# A minibinder against a helix-turn-helix transcriptional regulator

The starting design was an 80-residue minibinder set against a helix-turn-helix transcriptional regulator from Actinomycetes. All structures and effects on binding described here were computed, not measured.

Target: MPSQTLRTLVRDGLVERTVEPTTPPRVSYESTTLGHGLAGSLGQLLAWIRAHAVDVADAQERHDRRQG

Starting binder: SFFNFPITVPAENEDLALKQLLSTPEMREILGYPKESLLAFVDENFGDDDDDDDDGGFASRMKKIIRAMYDDYEALLAAS

Structure prediction before any mutation:
């Protein structure tokens, strides 16, 4: 299976793929300006996950709150 | 931060870039959370209101990327 993530990022203009002419050759992926917006939004998603994950983990680990 | 771009890998083993992208602690936190909950969050916070999103909406693109990341991550786990 091809990598869906990187292909989609490049296809949608969120990441730029460049071949570097080294020996052996290397490929570089770099965020575009549009891709910075996606990264910011994923950061918001992560913050939301952390807020919810902390609540669940605290309840389970401390044994004084186990409501899901 | 979230993506560790630029990512540079040998052309003959380009799939290492995917591994670098998806193996950061932040990405593992996201990809360990239930996919449908992530997708619901995107709908609620970036966007749509019944939209007839025609391919270009930010929420639609974000969900497409999340699905691709989730699929690739599951494939990496299955291969290891």
């Amino acid at each position: 299976m091809p990598s869906q993530t990187l292909r989609t990022l490049v296809r949608d203009g969120l990441v730029e793929r460049t071949v570097e002419p080294t020996t052996p050759p290397r490929v570089s992926y770099e965020s575009t300006t549009l891709g910075h917006g996606l990264a910011g939004s994923l950061g918001q998603l992560l913050a939301w996950i952390r807020a919810h994950a902390v609540d669940v983990a605290d309840a389970q680990e401390r044994h004084d709150r186990r409501q899901g | 931060s979230f993506f560790n771009f630029p990512i540079t890998v040998p052309a003959e083993n380009e799939d290492l870039a995917l591994k670098q992208l998806l193996s950061t602690p932040e990405m593992r936190e996201i990809l360990g959370y239930p996919k449908e909950s992530l997708l619901a969050f995107v709908d609620e916070n970036f966007g749509d209101d019944d939209d007839d999103d025609d391919d270009g909406g930010f929420a639609s693109r974000m969900k497409k990327i999340i699905r691709a990341m989730y699929d690739d991550y599951e494939a990496l786990l299955a291969a290891s």

Binder residues 7 to 11 paired with an edge strand of the target, and Glu14 bridged to target Arg17. Phe2, Phe3 and the second and third helices gathered around the target's hydrophobic helical face, from its Leu38 to its Ile49. The fourth helix lay along target residues 4 to 14.

## 1. Positions 41, 46 and 66

The first candidate had tyrosine in place of Phe41 and Phe46, and leucine in place of Ile66. The rings had covered target Ser41, Gln44, Leu45 and Trp48, while Ile66 grazed the same helix. It was expected to bind about as well as the start, which remained the running best. Tyr46 hydrogen-bonded to target Gln44, without net benefit.

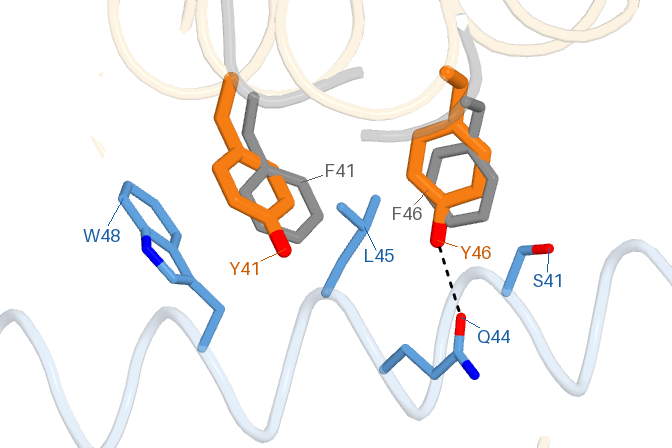
Tyrosine in place of Phe41 and Phe46 near target Ser41, Gln44, Leu45 and Trp48, with old side chains gray, new ones orange and target residues blue. Throughout, dashed lines are the polar contacts of just the one model drawn; a bond that most other predictions lack is treated as absent in the text.

## 2. Positions 10, 14 and 71

Next came tyrosine in place of Pro10, leucine in place of Glu14 and glutamate in place of Asp71. Only Glu14 had been firmly engaged, with target Arg17, Val27 and Tyr29. A far weaker binder was expected. It could not be placed reliably on the target, so contacts offered no explanation.

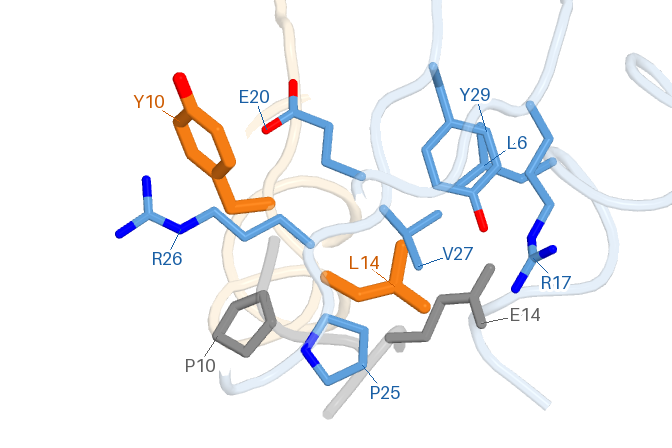
Leucine in place of Glu14 and tyrosine in place of Pro10, near target Arg17, Pro25, Arg26 and Tyr29.

## 3. Positions 3, 13 and 64

This candidate had leucine in place of Phe3, aspartate in place of the unengaged Asn13 and arginine in place of Lys64. Phe3 had touched target Leu38, Ala39 and Leu42, and Lys64 had bridged to target Asp12. Expected to be a stronger binder, it became the running best. Those contacts survived and Arg61 newly engaged target Asp12, though no single mutation could be credited.

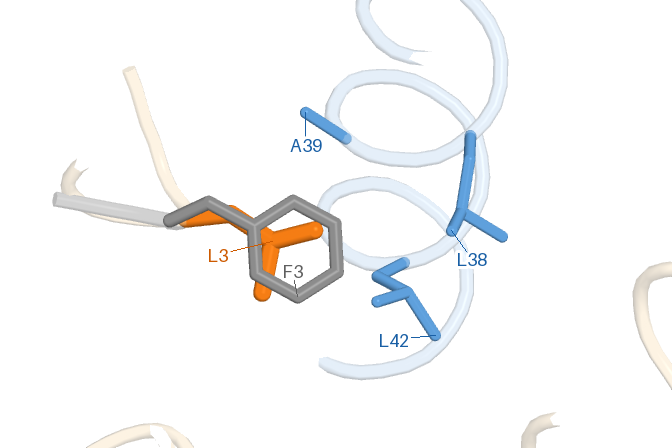
Leucine in place of Phe3, beside target Leu38, Ala39 and Leu42.

## 4. Positions 26, 38 and 58

Glutamine went in place of Glu26, phenylalanine in place of Leu38 and arginine in place of Phe58. All had rested on the target's hydrophobic helix. The result was expected to be a weaker binder. Positions 26 and 38 kept their contacts, but Arg58 only brushed target Ser41, suggesting that a charged side chain covered this surface poorly.

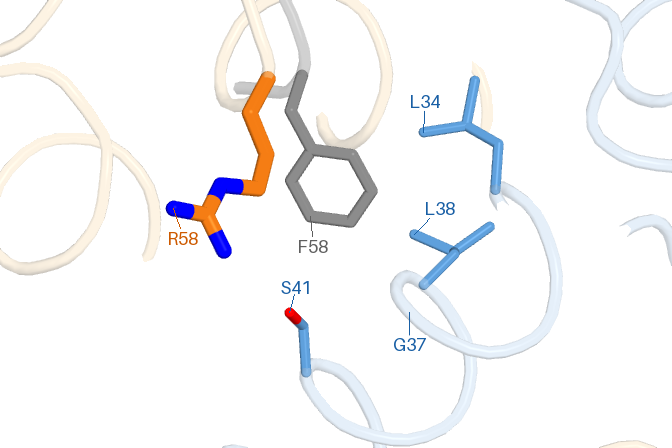
Arginine in place of Phe58, near target Leu34, Gly37, Leu38 and Ser41.

## 5. Positions 30 and 38

Leucine in place of Ile30 and valine in place of Leu38 altered residues that together covered target Leu45, Leu46 and Ile49. A stronger binder was expected, and both mutations were carried forward. The new residues touched less, but Phe2, Phe41 and Ile66 gained contacts along that helix, so neighbouring side chains may have settled more favorably.

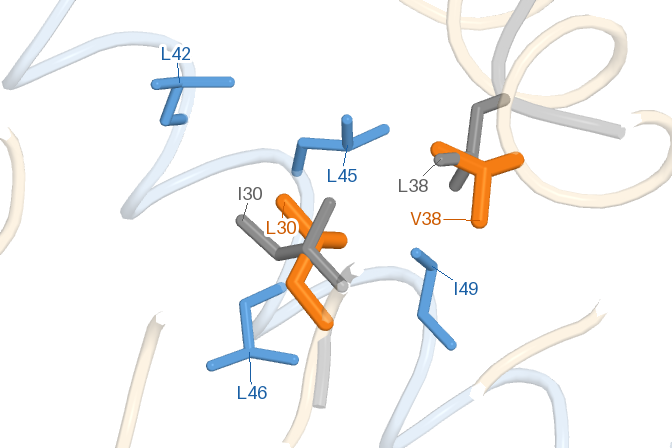
Leucine in place of Ile30 and valine in place of Leu38, near target Leu45, Leu46 and Ile49.

## 6. Positions 37 and 70

Alanine in place of Ser37 and histidine in place of Tyr70 changed residues without lasting target contacts. Expected binding was about the same, and the running best stood. Ala37 merely grazed target Trp48, while His70 stayed clear.

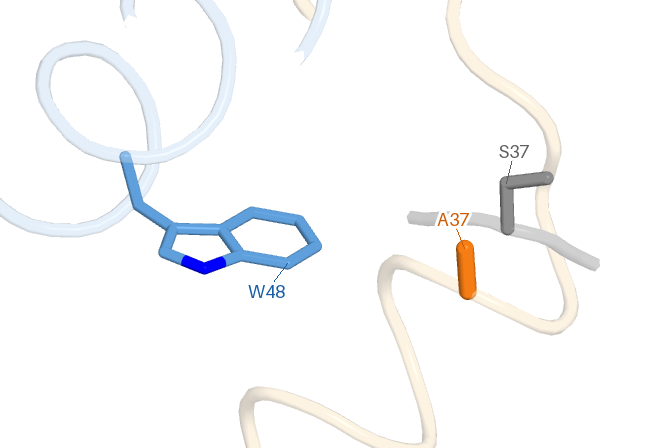
Alanine in place of Ser37, near target Trp48.

## 7. Positions 14 and 29

Here leucine stood in place of Glu14 and glutamine in place of Glu29. The glutamates had formed salt bridges with target Arg17 and Arg50, respectively. This candidate was expected to be a weaker binder. Gln29 still hydrogen-bonded to target Arg50, but Leu14 lost both its bridge and its hydrogen bond to target Tyr29. Charge pairing probably mattered at one or both sites.

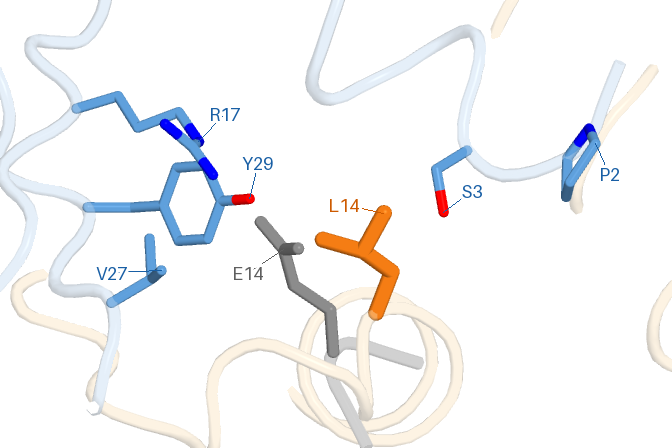
Leucine in place of Glu14, near target Arg17, Val27 and Tyr29.

## 8. Positions 18, 46 and 68

The mutations were lysine in place of Leu18, serine in place of Phe46 and leucine in place of Ala68. Leu18 and Ala68 had lain against target residues 3 to 5, and Phe46 against target Ser41. A much weaker binder was expected. Ser46 lost contact, while Leu68 reached target Thr8. Lost aromatic cover or crowding at position 68 could have contributed.

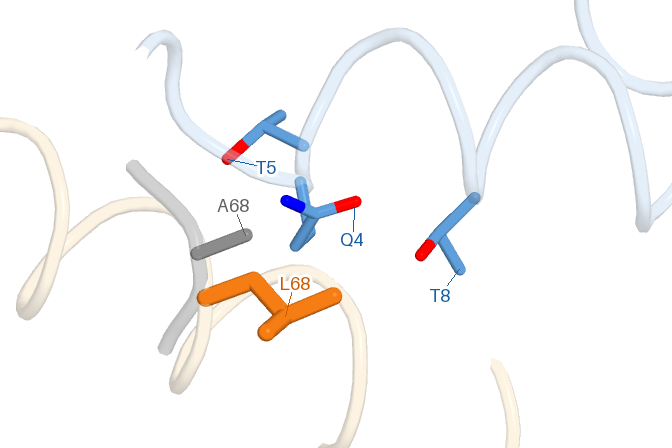
Leucine in place of Ala68, beside target Gln4, Thr5 and Thr8.

## 9. Positions 37, 65 and 73

This candidate carried alanine in place of Ser37, valine in place of Ile65 and serine in place of Tyr73. Only Ile65 had made steady contact, with target Thr8, Leu9, Leu14 and Leu38. It was expected to be a comparable binder and was not adopted. Val65 retained target Leu9 and Leu38, perhaps the essential part of that patch.

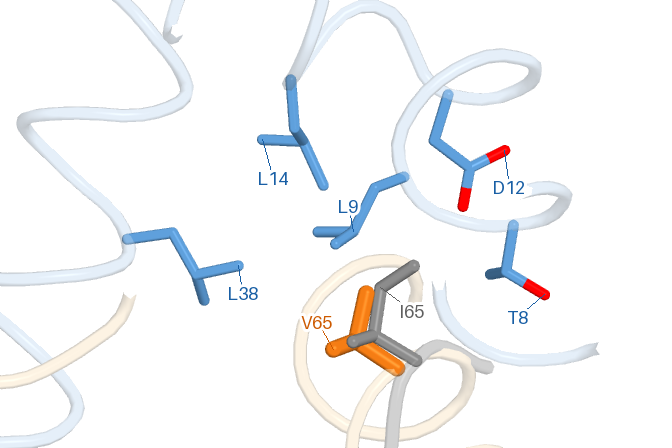
Valine in place of Ile65, among target Thr8, Leu9, Leu14 and Leu38.

## 10. Positions 21, 30 and 41

Arginine went in place of Leu21, tyrosine in place of Leu30 and leucine in place of Phe41. Leu21 had skimmed target Thr5, Leu6 and Leu9, while the others met the stretch from target Leu46 to His52. The design was expected to be a far weaker binder. Tyr30 spread widely, but Arg21 disengaged and Phe2 and Leu3 lost contacts. Added bulk, or charge beside a nonpolar patch, may have disturbed the fit.

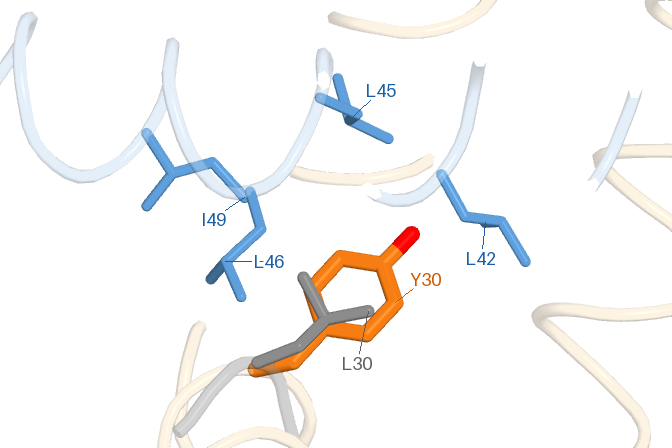
Tyrosine in place of Leu30, against target Leu42, Leu45, Leu46 and Ile49.

## 11. Positions 3, 7 and 62

Methionine in place of Leu3 came with leucine in place of Ile7 and lysine in place of Met62. Leu3 and Met62 had shared target Leu38 and Leu42, and Ile7 had bonded through its backbone to target Tyr29. A weaker binder was expected. The strand pairing held, and Lys62 hydrogen-bonded to target Ser41 but left target Leu42 and Leu45, plausibly a poor trade.

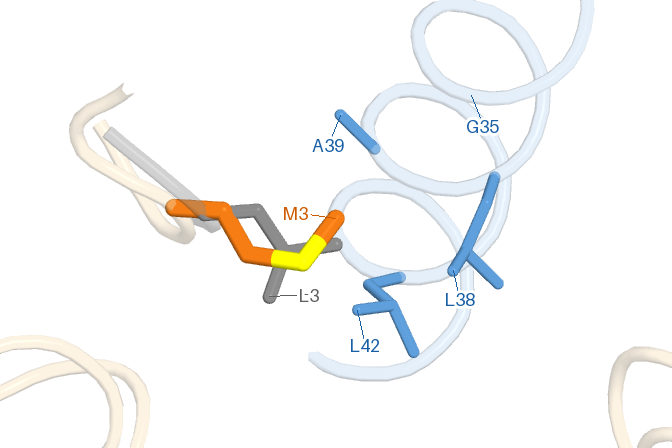
Methionine in place of Leu3, near target Leu38, Ala39 and Leu42.

## 12. Positions 7 and 61

Valine stood in place of the strand residue Ile7, and tryptophan in place of Arg61, which had leaned on target Asp12. Together they were expected to give a weaker binder. Trp61 engaged target Asp12 and Leu14, yet Leu3, Phe5 and Phe58 lost contacts, possibly because the large ring displaced nearby packing.

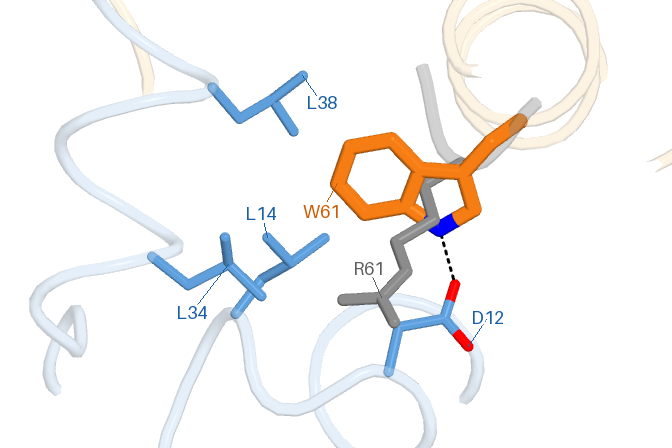
Tryptophan in place of Arg61, near target Asp12, Leu14, Leu34 and Leu38.

## 13. Positions 26, 40 and 61

This candidate had aspartate in place of Glu26, arginine in place of the unengaged Ala40 and methionine in place of Arg61. Glu26 had touched target Leu46, and Arg61 target Asp12. It was expected to be a stronger binder and became the running best. Asp26 bridged to target Arg50, Arg40 stayed free and Met61 settled on target Leu14. A flexible nonpolar chain may have suited that leucine-rich spot, though its effect was not isolated.

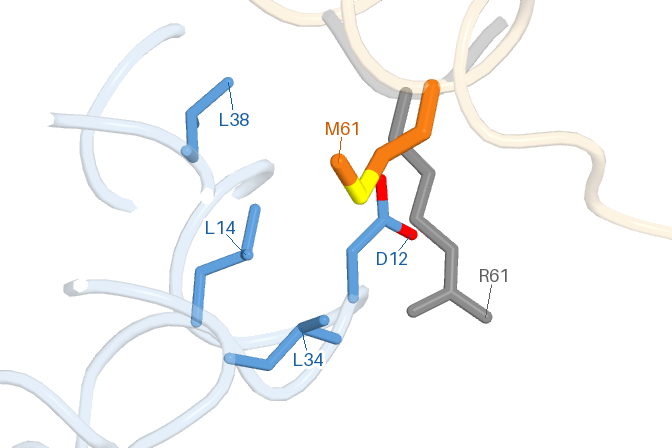
Methionine in place of Arg61, near target Asp12, Leu14, Leu34 and Leu38.

## 14. Positions 24, 41 and 43

Glutamine went in place of Thr24, Phe41 and Asp43. Only Phe41 had steady partners, target Trp48 and Ile49. The expectation was a weaker binder. Gln41 scarcely reached them, suggesting that a polar amide could not replace the ring's packing.

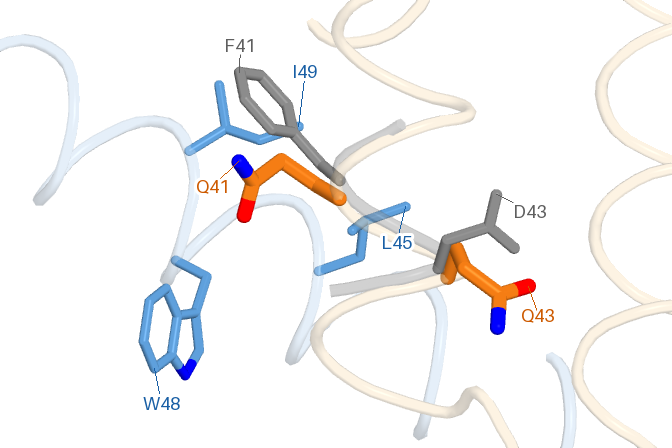
Glutamine in place of Phe41 and Asp43, near target Leu45, Trp48 and Ile49.

## 15. Positions 5, 37 and 65

Leucine in place of Phe5 joined alanine in place of Ser37 and valine in place of Ile65. Phe5 had spanned target Leu6, Val15 and residues 29 to 31, and Ile65 its leucine patch. A similar binder was expected, leaving the running best unchanged. Leu5 kept target Tyr29 and Ser31, and Val65 target Leu9 and Leu38, so smaller nonpolar residues apparently sufficed.

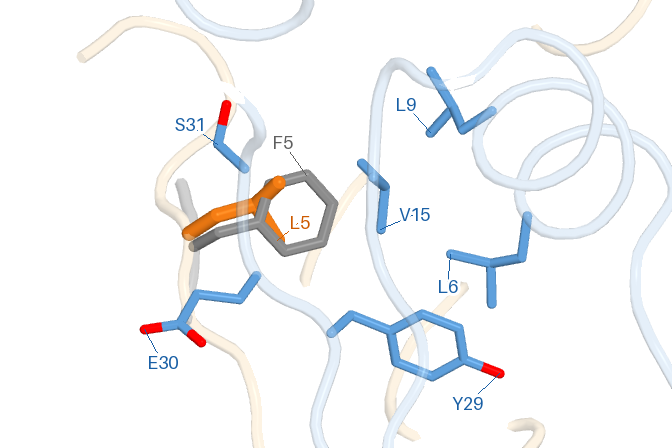
Leucine in place of Phe5, near target Leu6, Val15, Tyr29 and Ser31.

## 16. Positions 2, 11 and 72

Asparagine stood in place of Phe2, glutamine in place of Ala11 and serine in place of Asp72. Phe2 had covered target Ala39, Leu42, Gly43 and Leu46. Ala11 had bonded to target Pro25, and Asp72 to the backbone of target Gln4 and Thr5. A far weaker binder was expected. Gln11 kept its bond, but Asn2 disengaged and Ser72 held only a hydrogen bond to target Thr5. Either loss could have been responsible.

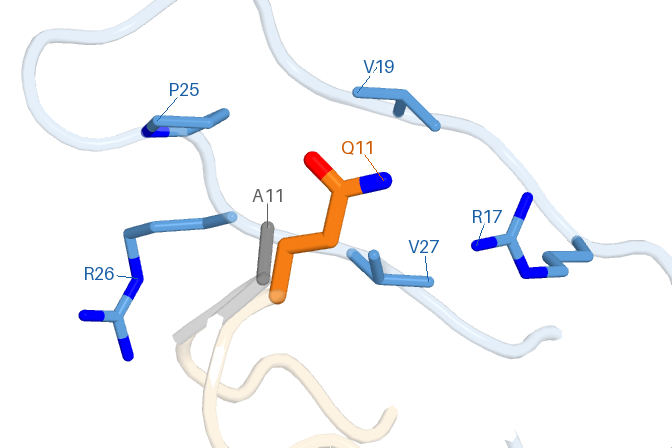
Glutamine in place of Ala11, near target Pro25 and Val27.

## 17. Positions 15, 26 and 65

Glutamate in place of Asp15 and Asp26 accompanied valine in place of Ile65. Asp15 had been free, Asp26 paired with target Arg50, and Ile65 seated among target leucines. Expected binding hardly changed, and the running best stood. Val65 again touched less and Glu26 lost the salt bridge, hinting that this bridge was dispensable.

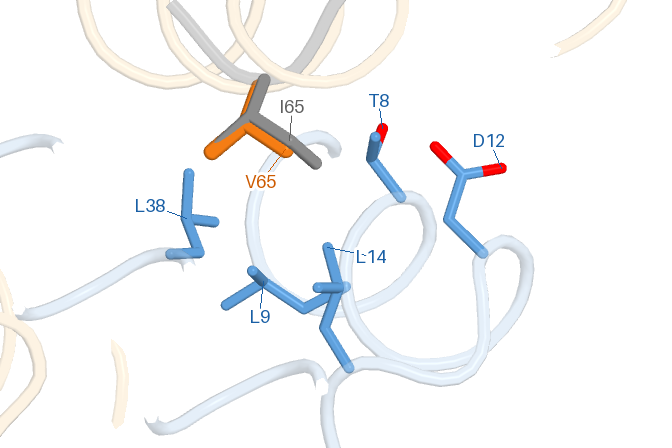
Valine in place of Ile65, beside target Thr8, Leu9, Leu14 and Leu38.

## What this target wanted

The best design was candidate 13, which also carried the mutations of candidates 3 and 5. It was expected to be a far stronger binder than the start, and its interface was predicted with confidence.

Final binder: SFLNFPITVPAEDEDLALKQLLSTPDMRELLGYPKESVLRFVDENFGDDDDDDDDGGFASMMKRIIRAMYDDYEALLAAS

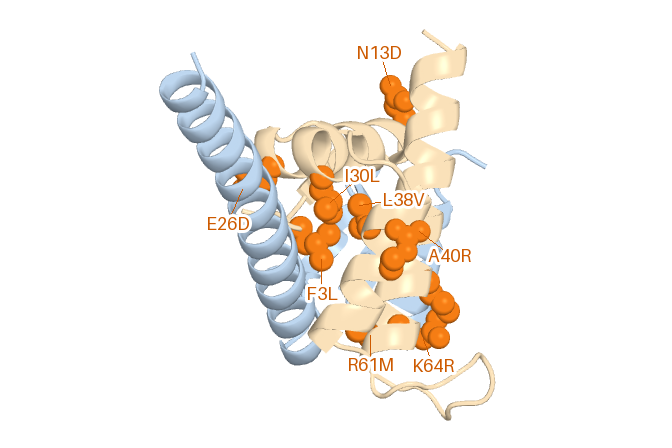
The final complex, with the target pale blue, the binder pale orange and side chains that differ from the start as orange spheres.

The predictions favored nonpolar cover for the target's leucine-rich helical surfaces: aromatic rings at binder positions 2, 41, 46 and 58, leucine at 3 and 30, valine at 38 and methionine at 61 and 62. Smaller nonpolar residues were tolerated at 5 and 65. The favored designs also kept backbone pairing through residues 7 to 11, glutamates at 14 and 29 facing target Arg17 and Arg50, a positive charge at 64 facing target Asp12, and Asp72 against target Gln4 and Thr5.

The predictions disfavored designs with polar or charged replacements for Phe2, Leu21, Phe41, Phe46, Phe58 or Met62, although tyrosine was tolerated at 41 and 46. They also disfavored those with leucine at 14 or 68, or large rings at 30, 38 or 61. Because mutations always came in groups, each positional preference remained an inference.